Student: The target is non-structural maintenance of chromosomes element 4 from Suillus, possibly just one domain of it.
Target sequence: MFLCSVTQIHRIVCEEVIINLFNLVINPHSFGQSVENIYYLTFLINDGVCGMDFTEEGEPVICDSVVCLESCLDDGSRGIDNNCQQMLEFDMATWRRAIEVFNITHSVIPHRL
Starting nanobody: QVQLQESGGGLVQAGGSLRLSCAASGRTISTWNVGWFRQAPGKEREFVAAVFASGGRTYYADSVKGRFTISRDNAKNTVFLQMNSLKPEDTAVYYCAGRDPDEYYGSGYLSLYWGKGTQVTVSS

Folding the sequences together gives this model.
């Protein structure tokens, strides 16, 4: 279960190379699975497989480390403590708002069960 | 058992050009995202350019956009970096790196495979 989910997220990021954070992690049919997706993603970020960056417009994106090495490893203080802590504060109100704002109708990470 | 080997570095005058090669052996890298990175003395390693496995999509650091072109030749199992209009600030050791997308978390680390680097020196 854990290894399947982490591997699946890794392959999606490799194929997309750069993907909007909310489009990646939000499952519009399950708040619980959206939280789980965020949790699994924090392991990939901590291991330096993926990085988090922002577009010129301020949009948070997840990127393959081949294009965002500086974002992954540039400053140890910006690692899992900063970005992942804010991701883990994700609540149901934020989940509903993100679905509406980004018009999320499908799960990029397939629904489990 | 994969090896990435850079070549094509050297000394060149400002305004000149070089073409770097990153040749892979031991594995086919046609499905890999491959990037070029550089490190000047006393500085952190920084991203230069990447070529994606699918579609020939490319991505460049702002400092090299319009001057450098990355390309892939799968028949030669090689990625190239064409560097034009070189500046003294482009002086660095240049590395290529990539990852096999089929290697997954849990059976080993999902780290990049790195080449040994090639020196590029741009004189004024």
């Amino acid at each position: 279960m854990f290894l399947c989910s982490v591997t699946q997220i890794h392959r999606i990021v490799c194929e997309e190379v750069i993907i909007n954070l909310f489009n990646l992690v939000i499952n519009p049919h399950s708040f619980g699975q959206s939280v789980e997706n965020i949790y699994y993603l924090t392991f990939l970020i901590n291991d330096g497989v993926c990085g988090m960056d922002f577009t010129e417009e301020g949009e948070p994106v997840i990127c393959d480390s081949v294009v965002c090495l500086e974002s992954c490893l540039d400053d140890g203080s910006r690692g899992i403590d900063n970005n992942c802590q804010q991701m883990l504060e994700f609540d149901m109100a934020t989940w509903r708002r993100a679905i509406e704002v980004f018009n999320i109708t499908h799960s990029v990470i397939p629904h489990r069960l | 058992q994969v090896q990435l080997q850079e070549s094509g570095g050297g000394l060149v005058q400002a305004g000149g050009s070089l073409r770097l090669s990153c040749a892979a052996s031991g594995r086919t890298i046609s499905t890999w995202n491959v990037g070029w990175f550089r490190q000047a003395p006393g500085k952190e390693r920084e991203f230069v350019a990447a070529v994606f496995a699918s579609g020939g999509r490319t991505y460049y650091a702002d400092s090299v956009k319009g001057r450098f072109t990355i390309s892939r030749d799968n028949a030669k199992n090689t990625v190239f970096l064409q560097m034009n209009s070189l500046k003294p600030e482009d002086t660095a050791v240049y590395y290529c790196a990539g990852r096999d997308p089929d290697e997954y978390y849990g059976s080993g680390y999902l780290s990049l495979y790195w080449g040994k680097g090639t020196q590029v020196t741009v004189s004024s």
All the structures and binding effects discussed here come from computer models, not from measurements.

Student: The first replacement is G35M, in CDR1 of the nanobody. G35 only grazes the target's V66. What does a long, flexible side chain do there?

Tutor: The variant is a poorer predicted binder than the starting design, which remains the incumbent. The model finds no dependable placement for M35 against the target, so there are no new contacts to read. A likely reason is size: glycine has no side chain, and methionine may need more room than this spot offers.

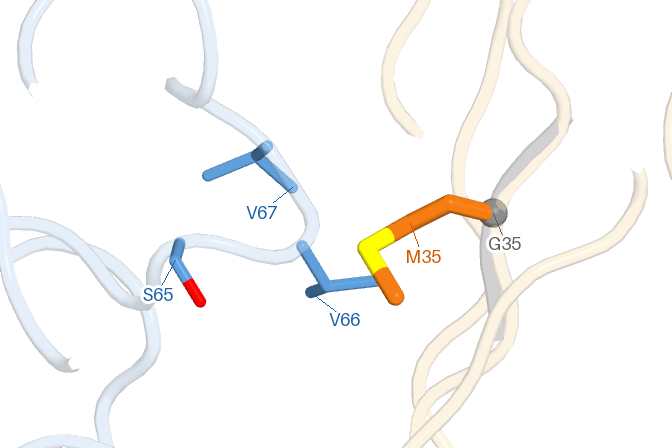
Close-up of G35M, with the old side chain in gray, the new one in orange and the target's S65, V66 and V67 in blue. Throughout, dashed lines are the polar contacts of just the one model drawn; the text goes by what most predictions agree on, which may be fewer bonds.

Student: Now N33D, also in CDR1. N33 hydrogen-bonds to the backbone of the target's C14 and to D64, and it rests against V66. Aspartate is nearly the same size, so is the change harmless?

Tutor: It is predicted to be harmful, and the incumbent stays. Again the modelled interface is not reliable enough to assign contacts to D33. The shape hardly changes, but the charge does. The new acid would sit near the target's own acid, D64, and repulsion between them probably contributes.

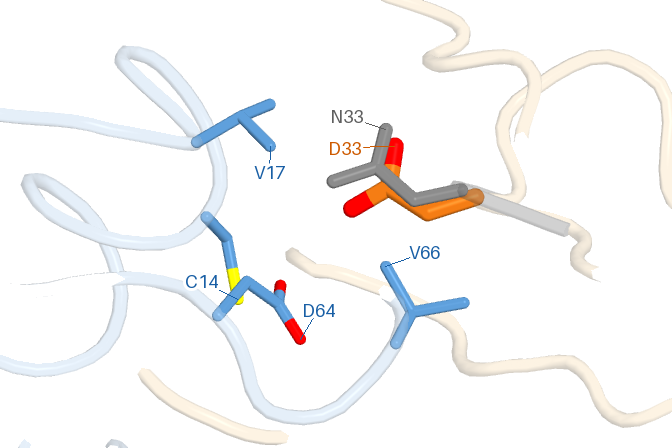
Close-up of N33D, with the target's C14, V17, D64 and V66 drawn.

Student: On to CDR3 and P101V. P101 packs against the target's C14. Valine is also nonpolar, but its backbone is less constrained.

Tutor: This variant outperforms the starting design in silico and becomes the incumbent. V101 itself does little, just brushing the target's H10. The gains lie elsewhere in the binder: A50 now meets V66, F52 reaches C14 and R57 lies against E15, while N33 loses its hydrogen bond to the C14 backbone. Perhaps losing proline's rigidity lets the loop settle differently, but the contacts don't prove it.

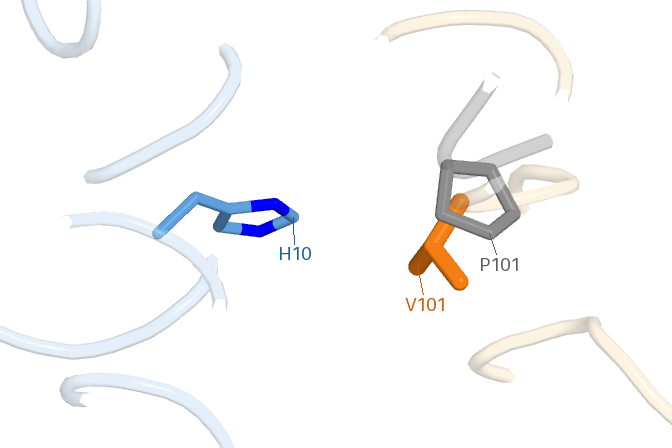
Close-up of P101V, with the target's H10 drawn.

Student: With V101 in place, the next replacement is Y109R, again in CDR3. Y109 has only glancing contact with the target's D47, G48 and R78. Does a positive charge do anything useful there?

Tutor: The predicted effect is positive, and the incumbent now carries both V101 and R109. Yet R109 makes no lasting contact with the target, and the binder's Y104 even loses its packing on V6. The contacts don't explain this gain.

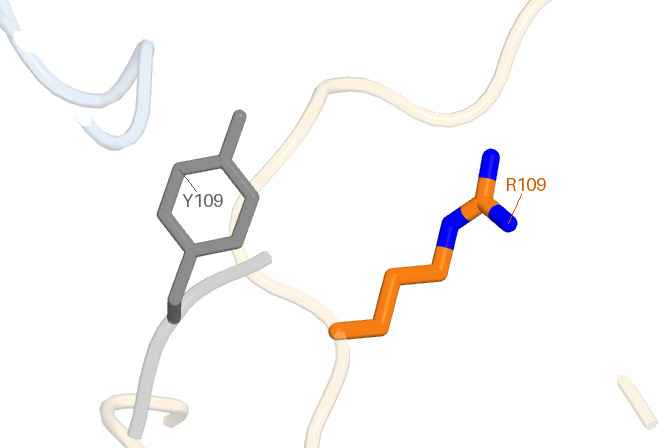
Close-up of Y109R, with no target residue near enough to be drawn.

Student: V101P puts the original proline back, this time beside R109. In the incumbent, V101 packs on the target's H10.

Tutor: A predicted loss, so V101 stays. P101 returns to C14, and several contacts appear around it: N33 regains its hydrogen bond to the C14 backbone, the backbone of Y105 hydrogen-bonds to T7, and L110 packs on V49. Against that, F52 in CDR2 lets go of C14, D64 and V66. Losing that aromatic packing may outweigh the gains. Either way, valine is favored over proline here both with and without R109.

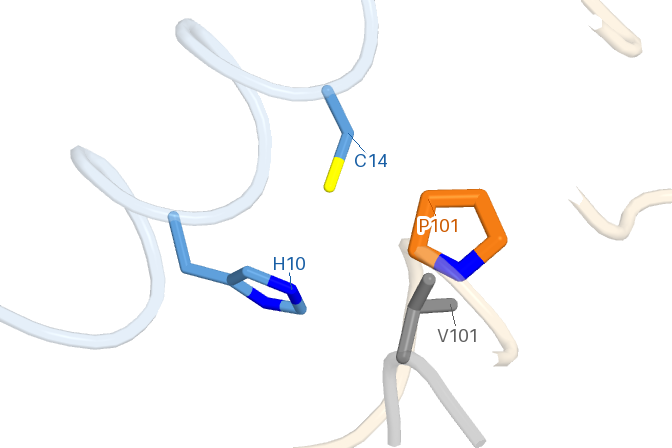
Close-up of V101P, with the target's H10 and C14 drawn.

Student: What about R99T, in CDR3? In the starting design R99 formed a salt bridge with the target's D64, but in the incumbent it packs on V49 instead.

Tutor: It underperforms in silico by a wide margin and is not carried forward. No trustworthy position emerges for T99. Threonine is much shorter and uncharged, so it probably can't replace arginine's reach or its attraction to an acidic neighborhood.

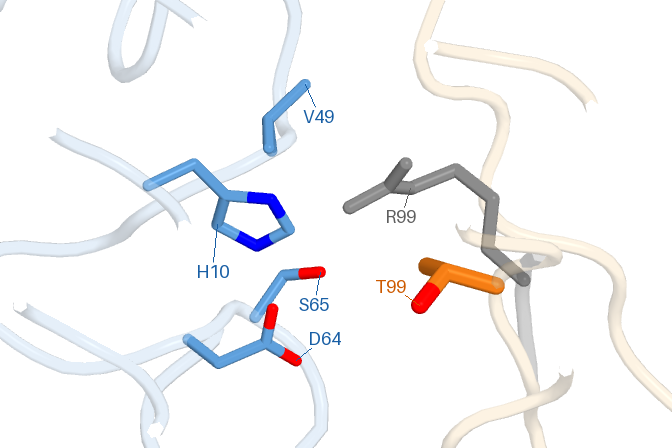
Close-up of R99T, with the target's H10, V49, D64 and S65 drawn.

Student: Y104P is next, further along CDR3. Y104 packs on the target's T7 and V49.

Tutor: The variant is a poorer predicted binder, and Y104 is kept. P104 merely skims T7. Some contacts form nearby, with V101 on C14, L110 on V49 and the Y105 backbone hydrogen-bonded to T7, but F52 loses C14 and D64, and Y59 loses V17. The missing aromatic ring is a likely part of the cost.

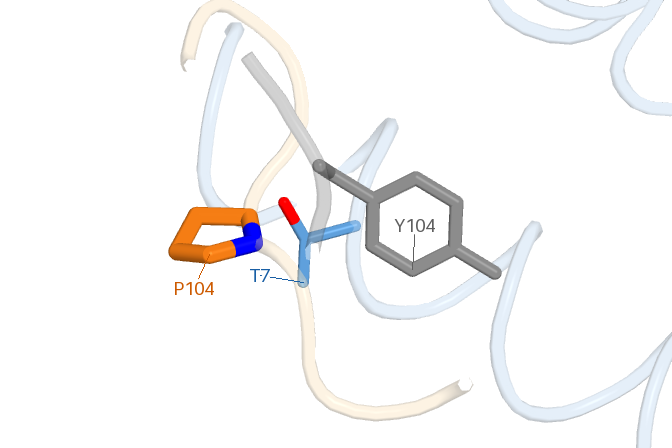
Close-up of Y104P, with the target's T7 drawn.

Student: Here two replacements arrive together: R99H+L110F, both in CDR3. In the incumbent, R99 packs on the target's V49 and L110 on D47.

Tutor: Together they give a large predicted gain, and the incumbent now has H99, V101, R109 and F110. H99 hydrogen-bonds to D64 and packs against it, while F110 covers G48 and V49. Nearby, F37 picks up V67 and the side chain of Y105 hydrogen-bonds to the R11 backbone, though F52 and L112 both leave V66. A polar ring beside an acid and a larger nonpolar ring beside a valine both make chemical sense, but this variant can't show how much each contributes.

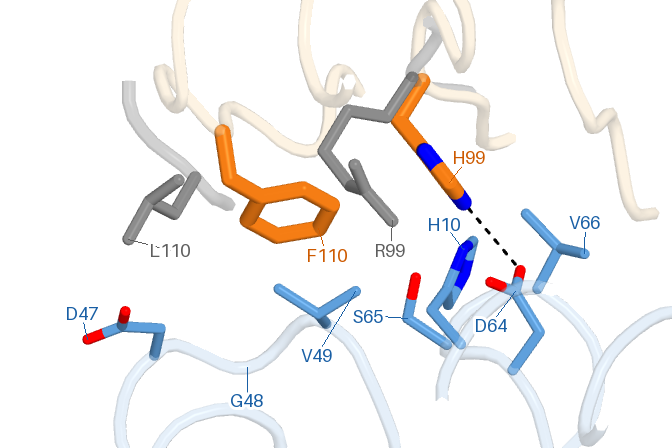
Close-up of R99H+L110F, with the target's H10, D47, G48, V49, D64, S65 and V66 drawn.

Student: Moving to CDR2, Y59F removes only a hydroxyl. Y59 packs on the target's V17, I18 and V67.

Tutor: It is predicted to be harmless, with no real change, so the incumbent stands. F59 keeps all the packing, and R57 gains a hydrogen bond to the C14 backbone. The neighbors are nonpolar, so the hydroxyl seems dispensable.

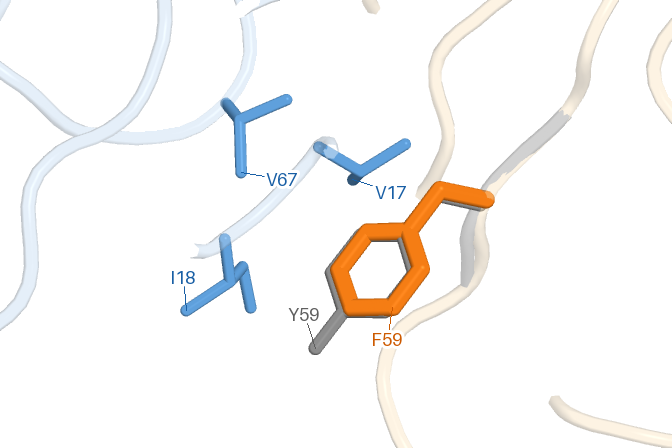
Close-up of Y59F, with the target's V17, I18 and V67 drawn.

Student: Another pair in CDR3: G98S+Y104E. G98 just touches the target's V66, while Y104 now packs on L44 and V49.

Tutor: The predicted effect is strongly negative, and neither replacement is kept. S98 touches V66 as lightly as glycine did. E104 leaves L44 and V49 for T7. Y105 gains V6, D47 and a backbone hydrogen bond to T7 but loses its bond to H10, and F37 and R57 each lose a nonpolar contact. A charged side chain suits L44 and V49 poorly, which may matter, but G98S was never tried alone, so the blame can't be divided.

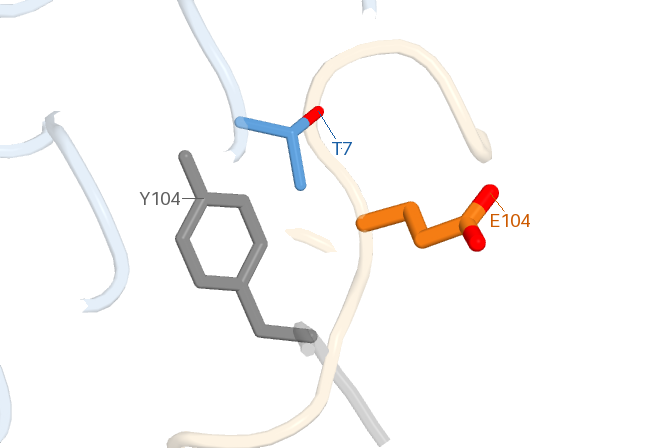
Close-up of Y104E from the variant G98S+Y104E, with the target's T7 drawn.

Student: F52M+Y59G changes two CDR2 positions. F52 packs on the target's C14, V17, D64 and V67, and Y59 on V17, I18 and V67. Does the interface survive losing both rings?

Tutor: In silico the variant is level with the incumbent, which is retained. M52 still packs on C14 and now V66, while G59 has only a faint touch on V17. N33 adds packing on D64, but R57 loses V17 and Y105 loses its bond to the R11 backbone. Methionine is also large and nonpolar, so it may preserve enough of the surface. The contacts don't fully explain such tolerance, and the pair can't be separated.

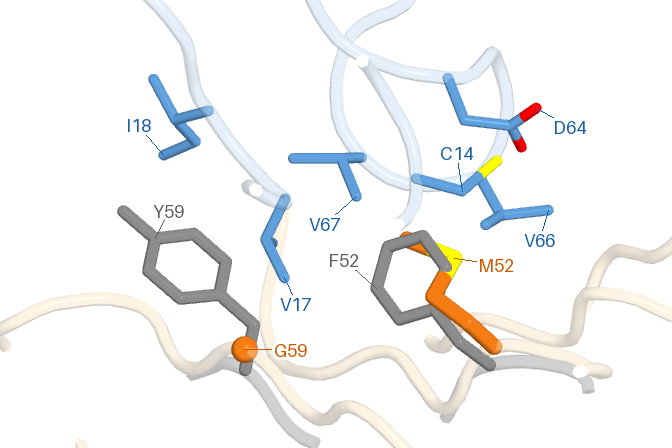
Close-up of F52M+Y59G, with the target's C14, V17, I18, D64, V66 and V67 drawn.

Student: Back in CDR3, F110N tests one of the paired positions by itself. F110 packs on the target's G48 and V49.

Tutor: This one is predicted to be very harmful, so F110 remains. N110 barely reaches D47. A50, V101 and Y104 find new partners in V66, C14 and L3, but F37, F52 and R57 give up V67, C14 and V17. A small polar side chain is probably a poor substitute for a nonpolar ring next to V49.

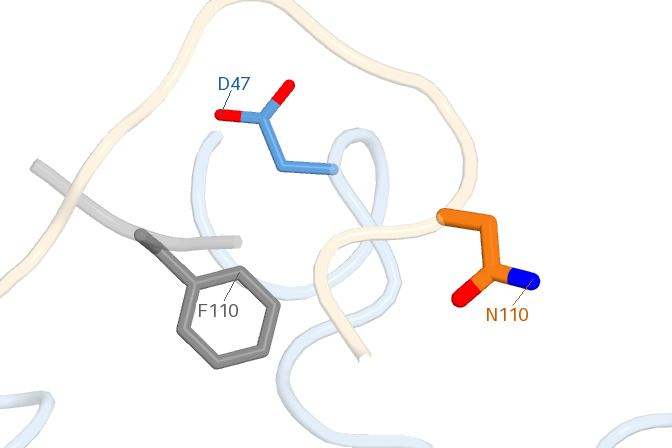
Close-up of F110N, with the target's D47 drawn.

Student: V34M, in CDR1, sits right beside G35. V34 has only marginal contact with the target's V66. Is extra bulk a problem here too?

Tutor: Apparently not: the prediction is essentially unchanged, and V34 stays. M34 touches V66 just as lightly, and the only noted difference is that L112 no longer packs on S65. A residue with so little contact probably has little influence.

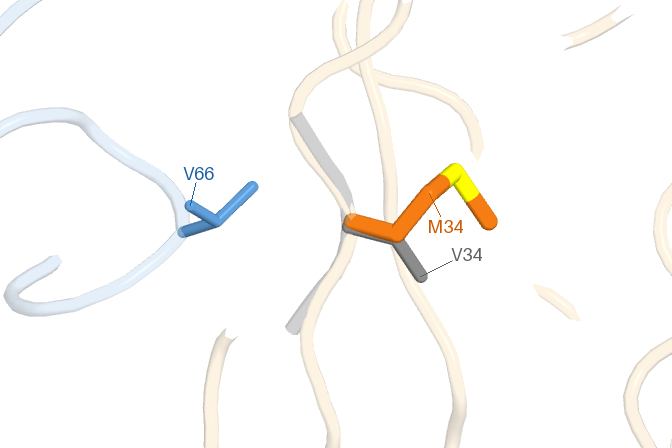
Close-up of V34M, with the target's V66 drawn.

Student: Y59I returns to CDR2 and swaps the ring for a branched aliphatic chain. Y59 packs on the target's V17, I18 and V67.

Tutor: Neutral, according to the predictions, and the incumbent is unchanged. I59 holds the same three residues. Nonpolar bulk seems sufficient against these aliphatic side chains, with no need for an aromatic ring.

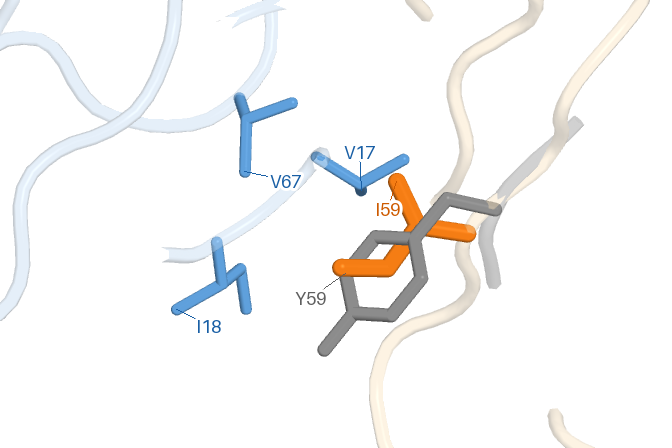
Close-up of Y59I, with the target's V17, I18 and V67 drawn.

Student: Y104N puts a small polar residue at 104 in CDR3, this time alone. Y104 packs on the target's L44 and V49.

Tutor: A large predicted loss, so Y104 is kept. N104 has only slight contact with T7, and the whole binding pose shifts. V101 gains C14 and Y105 gains V6, but F37 loses V67 and L69, and F52 loses C14. Asparagine offers too little nonpolar surface for L44 and V49, which is the likely reason.

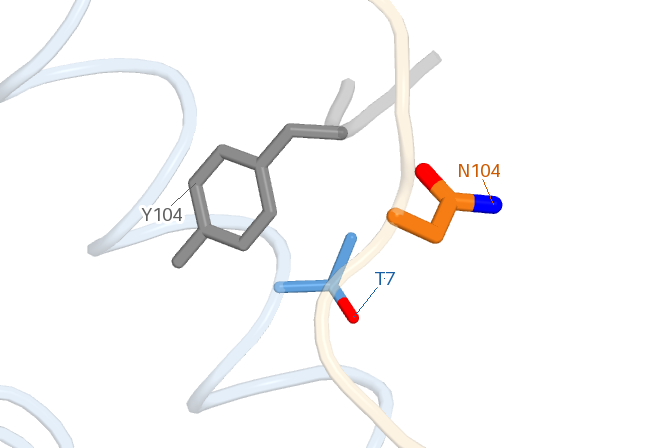
Close-up of Y104N, with the target's T7 drawn.

Student: Then Y104F, which keeps the ring and drops the hydroxyl. The old contacts are the same, L44 and V49.

Tutor: The variant matches the incumbent in silico without displacing it. F104 keeps L44 and V49 and adds H10. So the ring appears to matter at this position, and the hydroxyl does not.

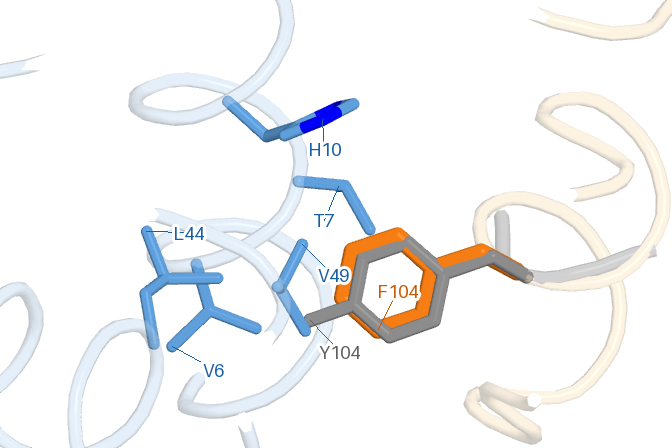
Close-up of Y104F, with the target's V6, T7, H10, L44 and V49 drawn.

Student: V34S makes CDR1 position 34 small and polar. V34 lightly touches the target's V66.

Tutor: No meaningful change is predicted, and V34 stays. S34 makes the same light contact, and L112 again loses S65. Since neither size nor polarity matters much here, the position looks peripheral to binding.

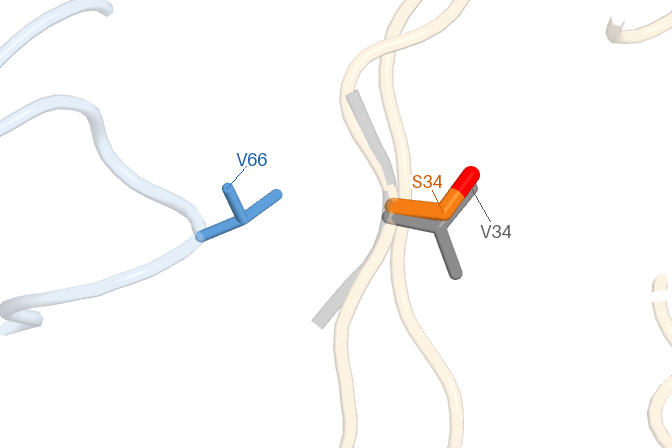
Close-up of V34S, with the target's V66 drawn.

Student: So which design comes out on top?

Tutor: The incumbent with R99H, P101V, Y109R and L110F, predicted to be far better than the starting design. Whether it truly binds is unknown.
Final nanobody: QVQLQESGGGLVQAGGSLRLSCAASGRTISTWNVGWFRQAPGKEREFVAAVFASGGRTYYADSVKGRFTISRDNAKNTVFLQMNSLKPEDTAVYYCAGHDVDEYYGSGRFSLYWGKGTQVTVSS

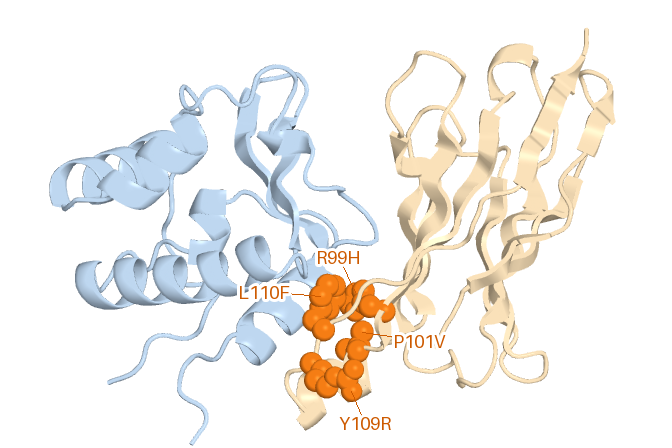
The whole final complex, with the target in pale blue, the nanobody in pale orange and the side chains that differ from the start as orange spheres.

Student: What does this target want from a binder?

Tutor: The predictions favor a mostly nonpolar surface with a few well-placed polar groups. CDR3 carries much of it. Position 104 needs an aromatic ring against L44 and V49, and proline or asparagine there costs predicted binding. Position 110 favors a large nonpolar side chain by G48 and V49, not asparagine. Phenylalanine's edge over leucine is unproven, because it arrived together with H99. That histidine suits D64, though its own share of the gain is equally uncertain; threonine did badly when it replaced arginine there. Valine is preferred to proline at 101, and arginine to tyrosine at 109, for reasons the contacts leave open.

In CDR1, keep N33 near D64 rather than adding another acid, and keep G35 small. Position 34 is forgiving. In CDR2, 59 accepts tyrosine, phenylalanine or isoleucine, and even glycine when paired with M52, so it is a poor place to look for large gains. F37, F47, W114 and Y105 also line the modelled interface, but none was varied, so their importance is inferred from contacts alone.